# Substitutions in a nanobody against an Amycolatopsis DUF2795 protein

The target is a DUF2795 domain-containing protein from Amycolatopsis.

Target sequence: MPAPDRSSLEQHLAETDYPCGRDELLRRAAAAGGGDAVLGTLGGLTEGDRYENFDAVWEAVSAKHIGGAP

Starting nanobody, numbered sequentially along the chain: QVQLVESGGGLVQAGGSLRLSCAASGFTSSLKEMAWFRRAPGKEREFVAAIILIWGVTFYTDSVKGRFTISRDHAKNTVSLQMNSLRPEDTAVYYCAAKTRLGRFDREELYDYWGQGTRVTVSA

Folding the sequences together gives this model.
């Protein structure tokens, strides 16, 4: 699965209340209509970590290289 | 090919509890999300609860939050719905559904497999 771009991921998380963890990110993205690519990418985040804002989420997703596509 | 079989329905008084089970068989490794929907007499089928199987993340319609709990048992390919504090308006046929793609959890048209339903009647 190709990873979503930053803009798409941010839009799926627009109503997220930070700080939060992986499961809340998954709930918000699913409610916003995120599919396999978006949810698969977020599901790769470490379960115990917390994110202070979207930039922290994006940094974590990018560092893990989840679903990297050309 | 996935088959879903619901069980646990019945008659219960208001304030009571029931536990529904949905056993999945066949090519169950393809399933990513499972859900419960219900159809009350004279109404359209509506979303009740869902779970993303790999991560155990759950979703509920507002009217059942705090009263119903969806859960999974990895060892048995079973998803359950624990229904507490039942009300007469919970009376419905409850359907188990499953889909092979992640996405909107509350859209019945996105679910690939369905059980035949189990009847729940809550008397006043």
């Amino acid at each position: 699965m190709p990873a979503p771009d930053r803009s798409s991921l941010e839009q799926h998380l627009a109503e997220t209340d930070y700080p939060c963890g992986r499961d809340e990110l998954l709930r918000r993205a699913a409610a916003a209509g995120g599919g396999d690519a978006v949810l698969g990418t977020l599901g790769g985040l470490t379960e115990g970590d917390r994110y202070e804002n979207f930039d922290a989420v994006w940094e974590a997703v990018s560092a893990k290289h989840i679903g990297g596509a050309p | 090919q996935v088959q879903l079989v619901e069980s646990g329905g019945g008659l219960v008084q208001a304030g009571g509890s029931l536990r529904l089970s949905c056993a999945a068989s066949g090519f169950t490794s393809s399933l990513k999300e499972m859900a419960w929907f219900r159809r009350a007499p004279g109404k359209e089928r509506e979303f009740v609860a869902a779970i993303i199987l790999i991560w155990g993340v759950t979703f509920y319609t507002d009217s059942v939050k705090g009263r119903f709990t969806i859960s999974r048992d990895h060892a048995k390919n079973t998803v359950s719905l624990q229904m507490n504090s039942l009300r007469p308006e919970d009376t419905a046929v409850y359907y188990c559904a499953a889909k092979t793609r992640l996405g909107r959890f509350d859209r019945e048209e996105l679910y690939d497999y369905w059980g035949q339903g189990t009847r729940v009647t809550v008397s006043a």

Every structure and every effect on binding described here is a computational prediction, not a measurement.

## 1. F105Y

The first substitution is F105Y, in the binder's CDR3. Predicted affinity for the target: maintained. Both rings lie against target A30 and A31, a small nonpolar patch on a helix, and the added hydroxyl finds no new partner. The starting sequence remains the parent, meaning the best design so far, on which the next is built.

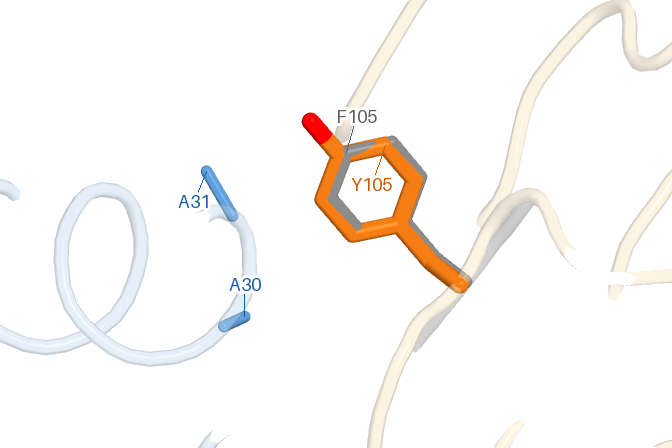
F105Y beside target A30 and A31, with the old side chain in gray, the new one in orange and target residues in blue. Here and below, any dashes link polar atoms that lie close in one sampled model; the description keeps to bonds found in a majority of the models.

## 2. R101K/G103D/F105L

In silico, the affinity of R101K/G103D/F105L declines relative to the parent. Lysine keeps the charge of binder R101 but not its salt bridge to target D36, and binder K32 loses its bridge to D36 too. In CDR3, L105 only grazes target A30 where phenylalanine covered both alanines, while D103 stays as loosely engaged as the glycine. Any of the three could be responsible, and none is kept.

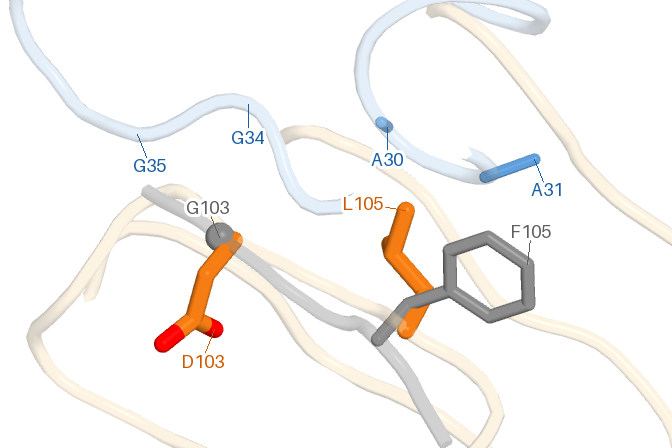
G103D and F105L near target A30, A31, G34 and G35.

## 3. W55F/L102K

Compared with the parent, W55F/L102K is predicted to reduce affinity sharply. In the parent, W55 in CDR2 rests against target R22, L26, L39 and G43 and hydrogen-bonds to the G43 backbone, while L102 in CDR3 covers target D36 and L39. The variant cannot be placed reliably. Phenylalanine is smaller and lacks the indole NH, and lysine brings a charge next to a leucine, so either could be harmful. The parent stays.

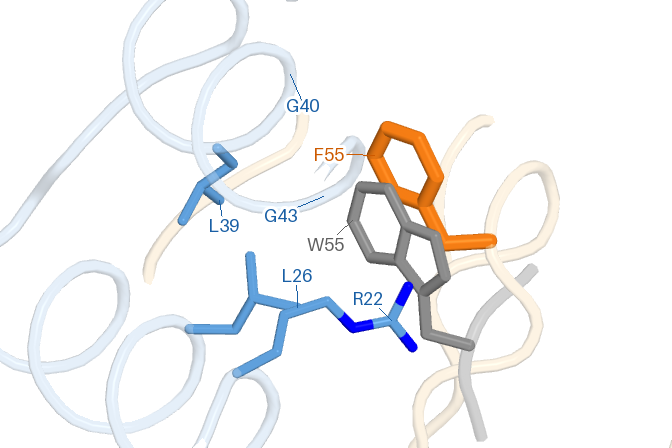
W55F among target R22, L26, L39 and G43.

## 4. F59Q/G103P

Next is F59Q/G103P. Predicted affinity: much worse. No dependable binding mode emerges, so the clues come from the parent, where F59 in CDR2 lies against target R27 and A30. Glutamine gives up that flat nonpolar face, and proline restricts the CDR3 backbone where glycine left it free. The two effects cannot be separated, and both substitutions are dropped.

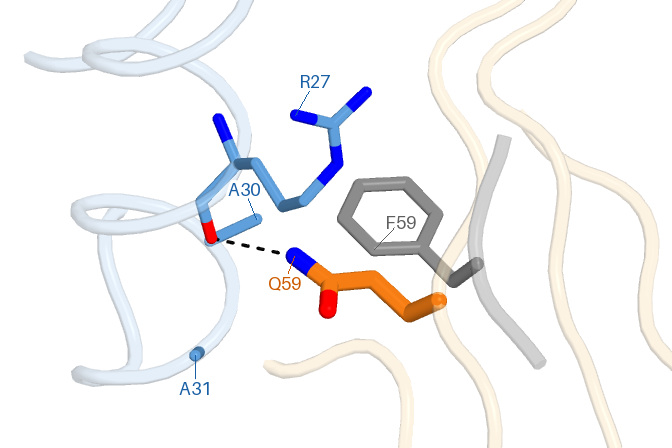
F59Q beside target R27, A30 and A31.

## 5. E33Y

In silico, the affinity of E33Y improves over the parent. The CDR1 glutamate has no steady target contact, whereas tyrosine brushes target A30 and L39. Elsewhere, binder G103 gains a backbone-to-backbone hydrogen bond with target G34, and the salt bridge from binder K32 to target D36 disappears.

With so little direct contact, the benefit may be indirect: a neutral ring beside this nonpolar surface could help CDR3 settle against the target's loop. The salt bridge is apparently expendable. E33Y becomes the parent.

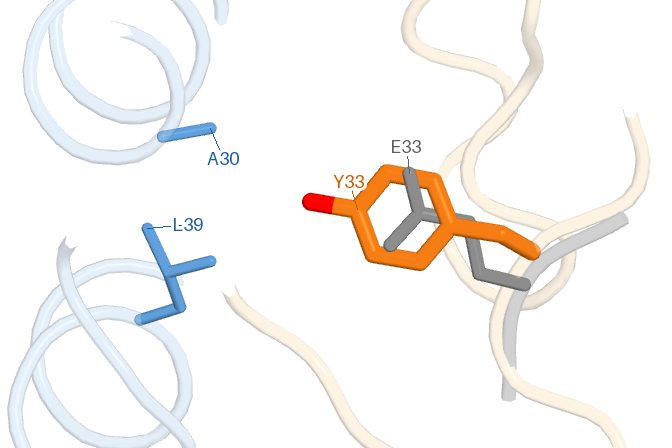
E33Y near target A30 and L39.

## 6. F105Y

F105Y, compared with the new parent, is predicted to preserve affinity. With Y33 now in the binder, either ring at 105 still sits on target A30 and A31, which suggests that the shared aromatic face does the work. The parent keeps F105.

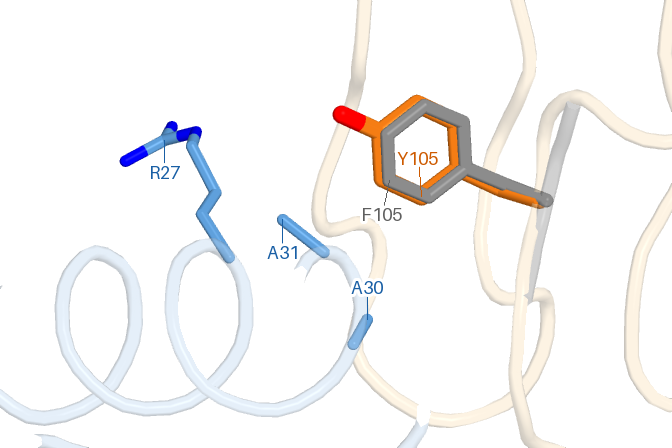
F105Y with target R27, A30 and A31.

## 7. T58K/G103H

This design carries T58K/G103H. Predicted affinity: worse. In CDR2, the backbone hydrogen bond from T58 to target R27 gives way to a glancing contact. In CDR3, H103 only skims target G34 and G35, without the glycine's backbone bond. Lysine may be unwelcome beside an arginine, or histidine may be too bulky so close to the loop. Neither is carried forward.

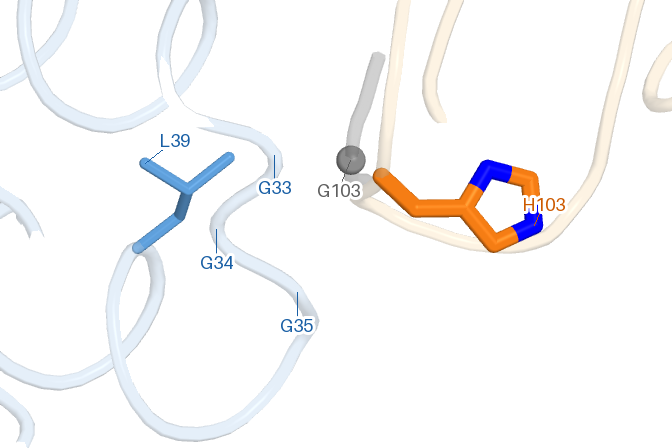
G103H beside target G33, G34, G35 and L39.

## 8. T58Q/L102F/R104L

The computed affinity of T58Q/L102F/R104L improves over the parent. Binder F102 retains the leucine's contacts with target D36 and L39, including the backbone hydrogen bond to D36, and extends onto target G35. Binder L104 lies on target G33 as the arginine did, and binder Q58 keeps the backbone bond to target R27.

Glycines leave their backbone exposed, offering a surface that a flat ring or a nonpolar chain can cover. That is a plausible source of the gain, although no single substitution can be credited. All three enter the parent.

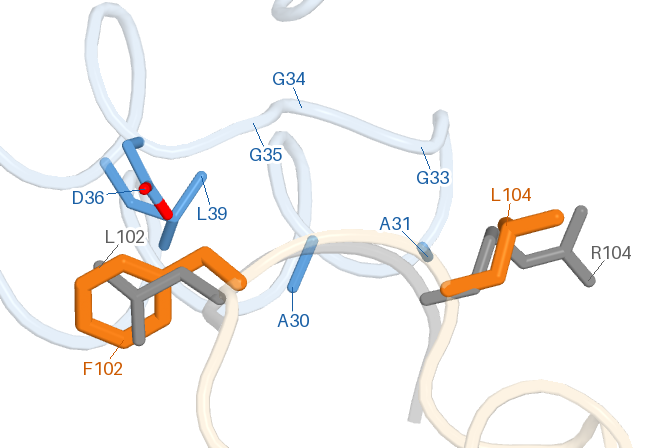
L102F and R104L along target G33, G34, G35, D36 and L39.

## 9. L104M

Compared with the parent, L104M is predicted to reduce affinity. Both side chains rest on target G33, so the contacts do not explain the loss. Branched leucine may simply be easier to hold in place than the more flexible methionine. L104 stays.

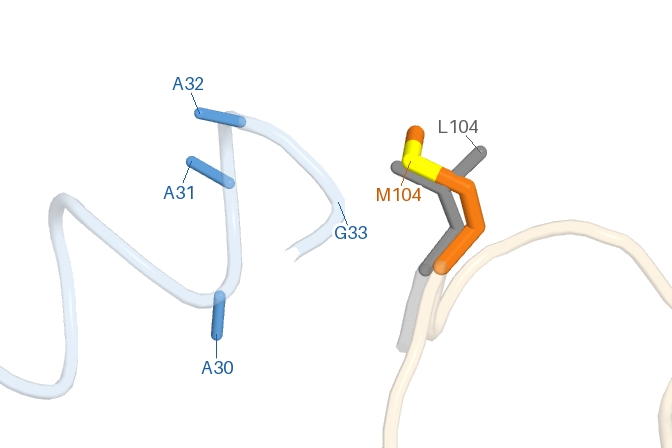
L104M beside target A31, A32 and G33.

## 10. I54A/K99M

Next is I54A/K99M. Predicted affinity: improved. Neither position 54 in CDR2 nor position 99 in CDR3 makes steady contact with the target, before or after, so there is no direct explanation. Trimming one side chain and removing a charge from the other might help the binding loops adopt a suitable shape. Both are carried forward, their separate contributions unknown.

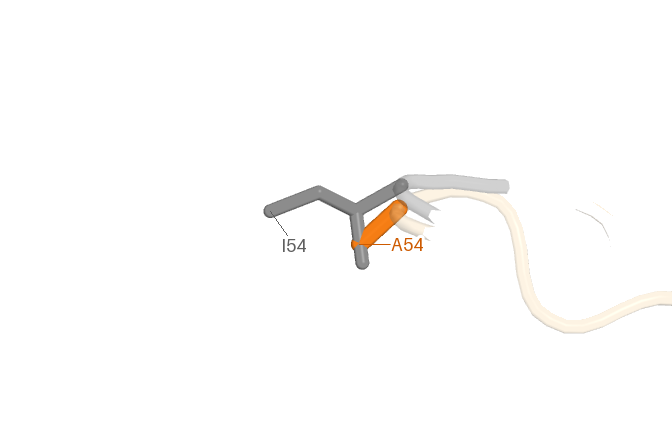
I54A, with no target residue close enough to be drawn.

## 11. Y33W

In silico, the affinity of Y33W falls far below the parent's. Tryptophan presses on target A30, which tyrosine only brushes, but the backbone bond between binder G103 and target G34 is lost. The larger ring may crowd the neighbouring CDR3, so that closer contact at one residue costs fit elsewhere. The parent keeps Y33.

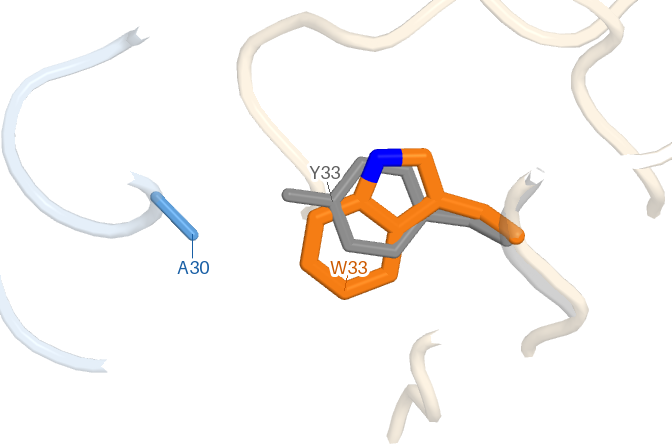
Y33W next to target A30.

## 12. Y33E/F102L/L104R

Y33E/F102L/L104R, compared with the parent, is predicted to reduce affinity greatly. These substitutions restore three starting residues. Binder L102 no longer covers target G35, binder G103 loses its bond to target G34, and binder R104 still lies on target G33. The salt bridge from binder K32 to target D36 returns without rescuing the design, suggesting that fit along the glycine loop matters more than this charge pair. The parent is unchanged.

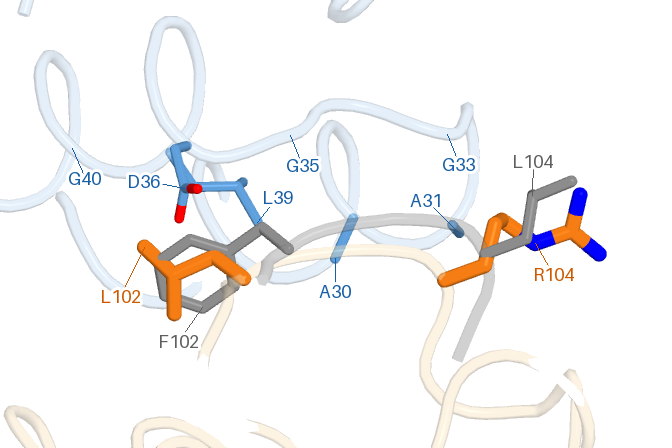
F102L and L104R with target G33, G35, D36 and L39.

## 13. F105Y

F105Y comes up again on the current parent. Predicted affinity: maintained. The ring still covers target A30 and A31, and the hydroxyl has now made no clear difference in three binder backgrounds. F105 is retained.

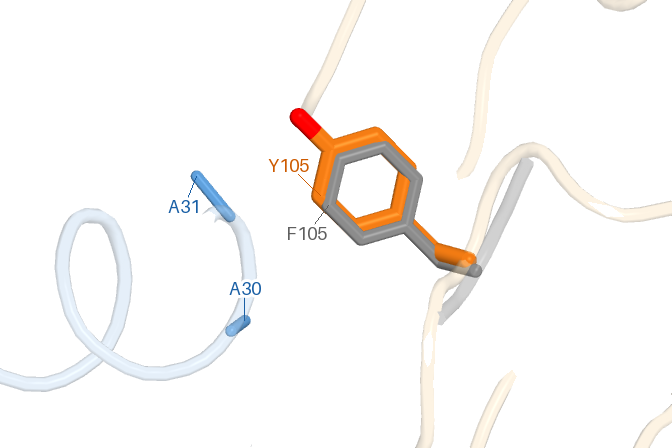
F105Y against target A30 and A31.

## 14. Y33S/F105R

The modelled affinity of Y33S/F105R declines steeply relative to the parent. The variant has no trustworthy placement on the target. It removes two rings near target A30: serine probably leaves a gap, and arginine brings a charge to alanines that cannot pair with it. Either could account for the drop, and both are discarded.

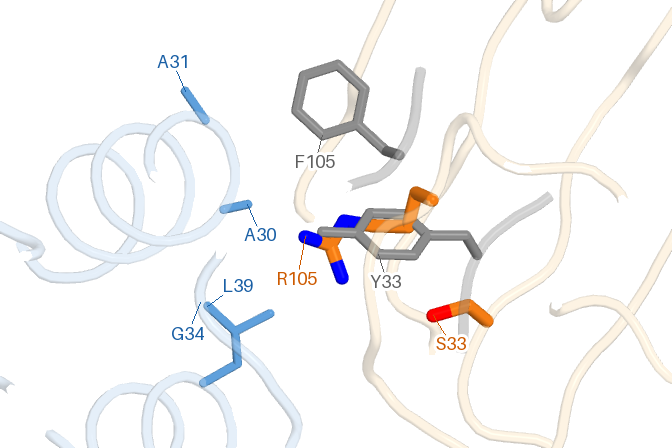
F105R and Y33S near target A30, A31, G34 and L39.

## 15. G103S

Compared with the parent, G103S is predicted to preserve affinity. Serine makes only light contact with target A30, G33 and G34, and the backbone bond to G34 goes. That bond therefore seems dispensable, and its loss alone probably does not explain designs 7, 11 and 12. A small side chain fits here, although the parent keeps glycine.

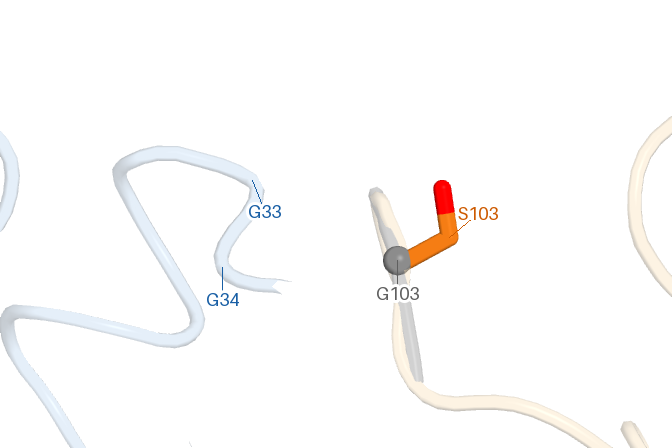
G103S beside target G33 and G34.

## 16. F59Y/F102R

This design carries F59Y/F102R. Predicted affinity: much worse. The binder shifts on the target. Its R102 holds on to target G35 but loses D36 and L39, and its Y59 lies on target D23 and R27 instead of R27 and A30. Binder W55 leaves target R22, L26 and G43.

New contacts, from binder Y33 and I52 to target L39 and from binder A54 to target D36, do not compensate. Arginine forms no salt bridge with D36 and may suit L39 poorly, but the hydroxyl at 59 could also contribute. The parent stays.

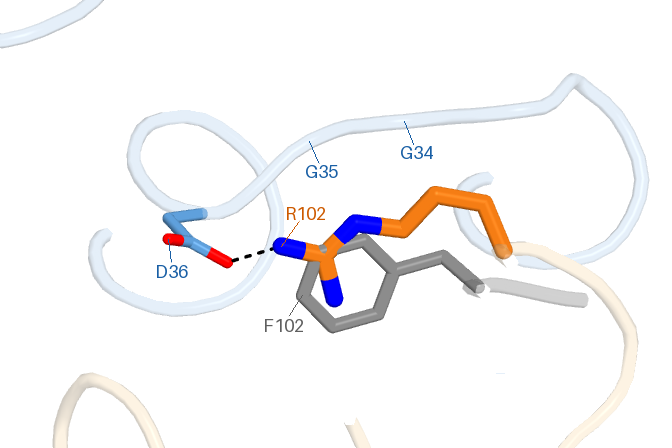
F102R near target G34, G35 and D36, with the old binder laid onto the new pose.

## 17. W55T

In silico, the affinity of W55T drops far below the parent's. Tryptophan spans target R22, L26 and G43, and with threonine no convincing complex forms. A short, partly polar side chain presumably cannot bridge that surface. As a lone substitution, this is direct evidence that the predicted interface depends on W55, which is kept.

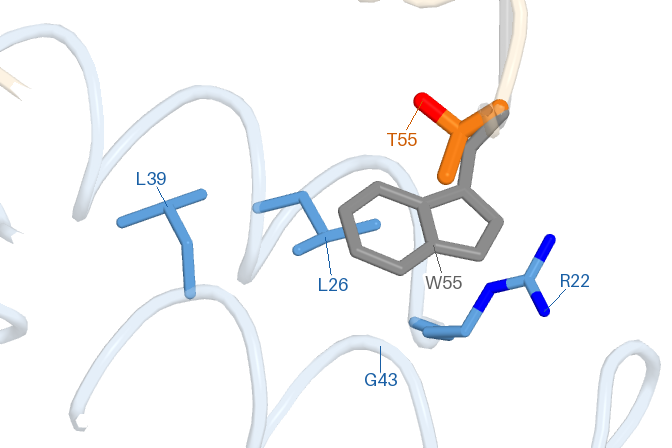
W55T with target R22, L26, L39 and G43, the variant laid onto the parent's pose.

## 18. I52V/V57Y

I52V/V57Y, compared with the parent, is predicted to reduce affinity severely. In the parent's CDR2, V57 nestles against target D23, L26 and R27, while I52 just reaches target A30 and L39. The variant's position is uncertain. Tyrosine may be too large for the valine's place on the helix, though shortening residue 52 could also unsettle the loop. Neither is adopted.

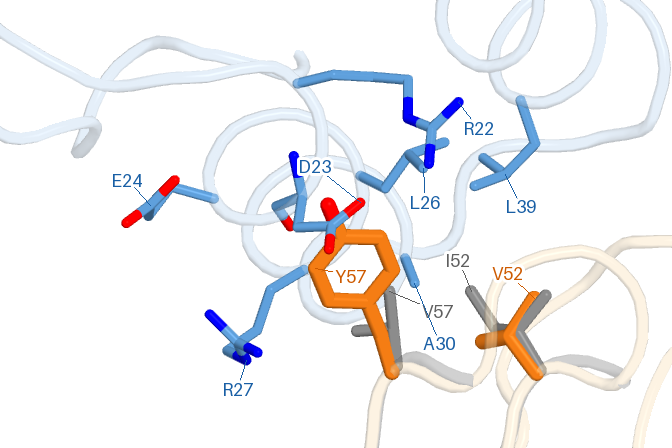
V57Y and I52V with target D23, L26, R27, A30 and L39, the variant laid onto the parent's pose.

## 19. Y33F/Q58T/L104R

Next is Y33F/Q58T/L104R. Predicted affinity: worse. Binder residues 33 and 58 still graze target A30 and R27 respectively, and residue 104 still lies on target G33. The bond from binder G103 to target G34 is lost, but design 15 tolerates that, so the contacts leave the cause open. The missing hydroxyl at 33, the threonine at 58 and the charge at 104 are all candidates. The parent stands.

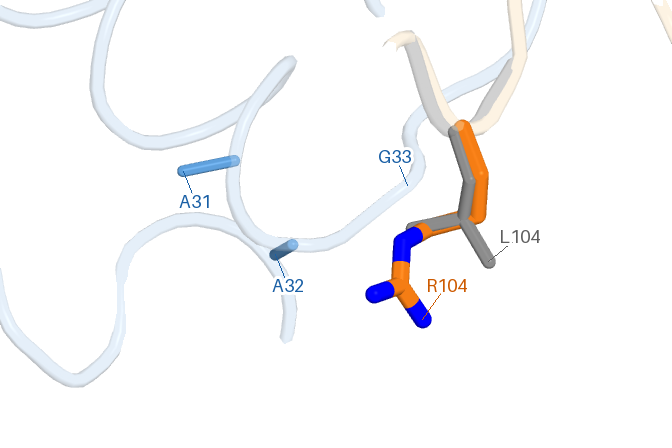
L104R beside target A31, A32 and G33.

## The best design and what this target wants

The best overall is design 10, which carries E33Y/I54A/T58Q/K99M/L102F/R104L. It is predicted to bind far better than the starting nanobody, and its interface is modelled with confidence.

Final sequence: QVQLVESGGGLVQAGGSLRLSCAASGFTSSLKYMAWFRRAPGKEREFVAAIILAWGVQFYTDSVKGRFTISRDHAKNTVSLQMNSLRPEDTAVYYCAAMTRFGLFDREELYDYWGQGTRVTVSA

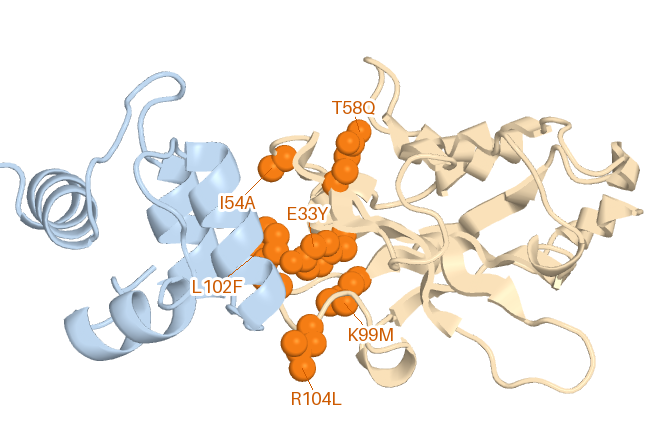
The whole final complex, with the target in pale blue, the binder in pale orange and side chains that differ from the start as orange spheres.

The predictions favor a largely nonpolar binder surface fitted to the target's helices and glycine loop. In CDR2, that means tryptophan at 55 across target R22, L26 and G43, a compact valine at 57 against target D23, L26 and R27, and phenylalanine at 59 on target R27 and A30. The case for W55 is firmest, since the other two are only changed alongside other residues.

In CDR3, they favor phenylalanine at 102 over target G35, D36 and L39, glycine or serine at 103 beside target G34, leucine at 104 on target G33, and phenylalanine or tyrosine at 105 on target A30 and A31. Tyrosine at binder position 33 helps despite little direct contact, and the binder's A54/M99 pair helps with no steady contact at all.

The predictions argue against shrinking binder W55, enlarging Y33 to tryptophan or swapping L104 for methionine. Designs with a positive charge at 102 or 105, tyrosine at 57, or aspartate, proline or histidine at 103 also fare poorly, though always in combination with other substitutions. Salt bridges to target D36 appear optional: the best design has none, relying on close packing and backbone hydrogen bonds.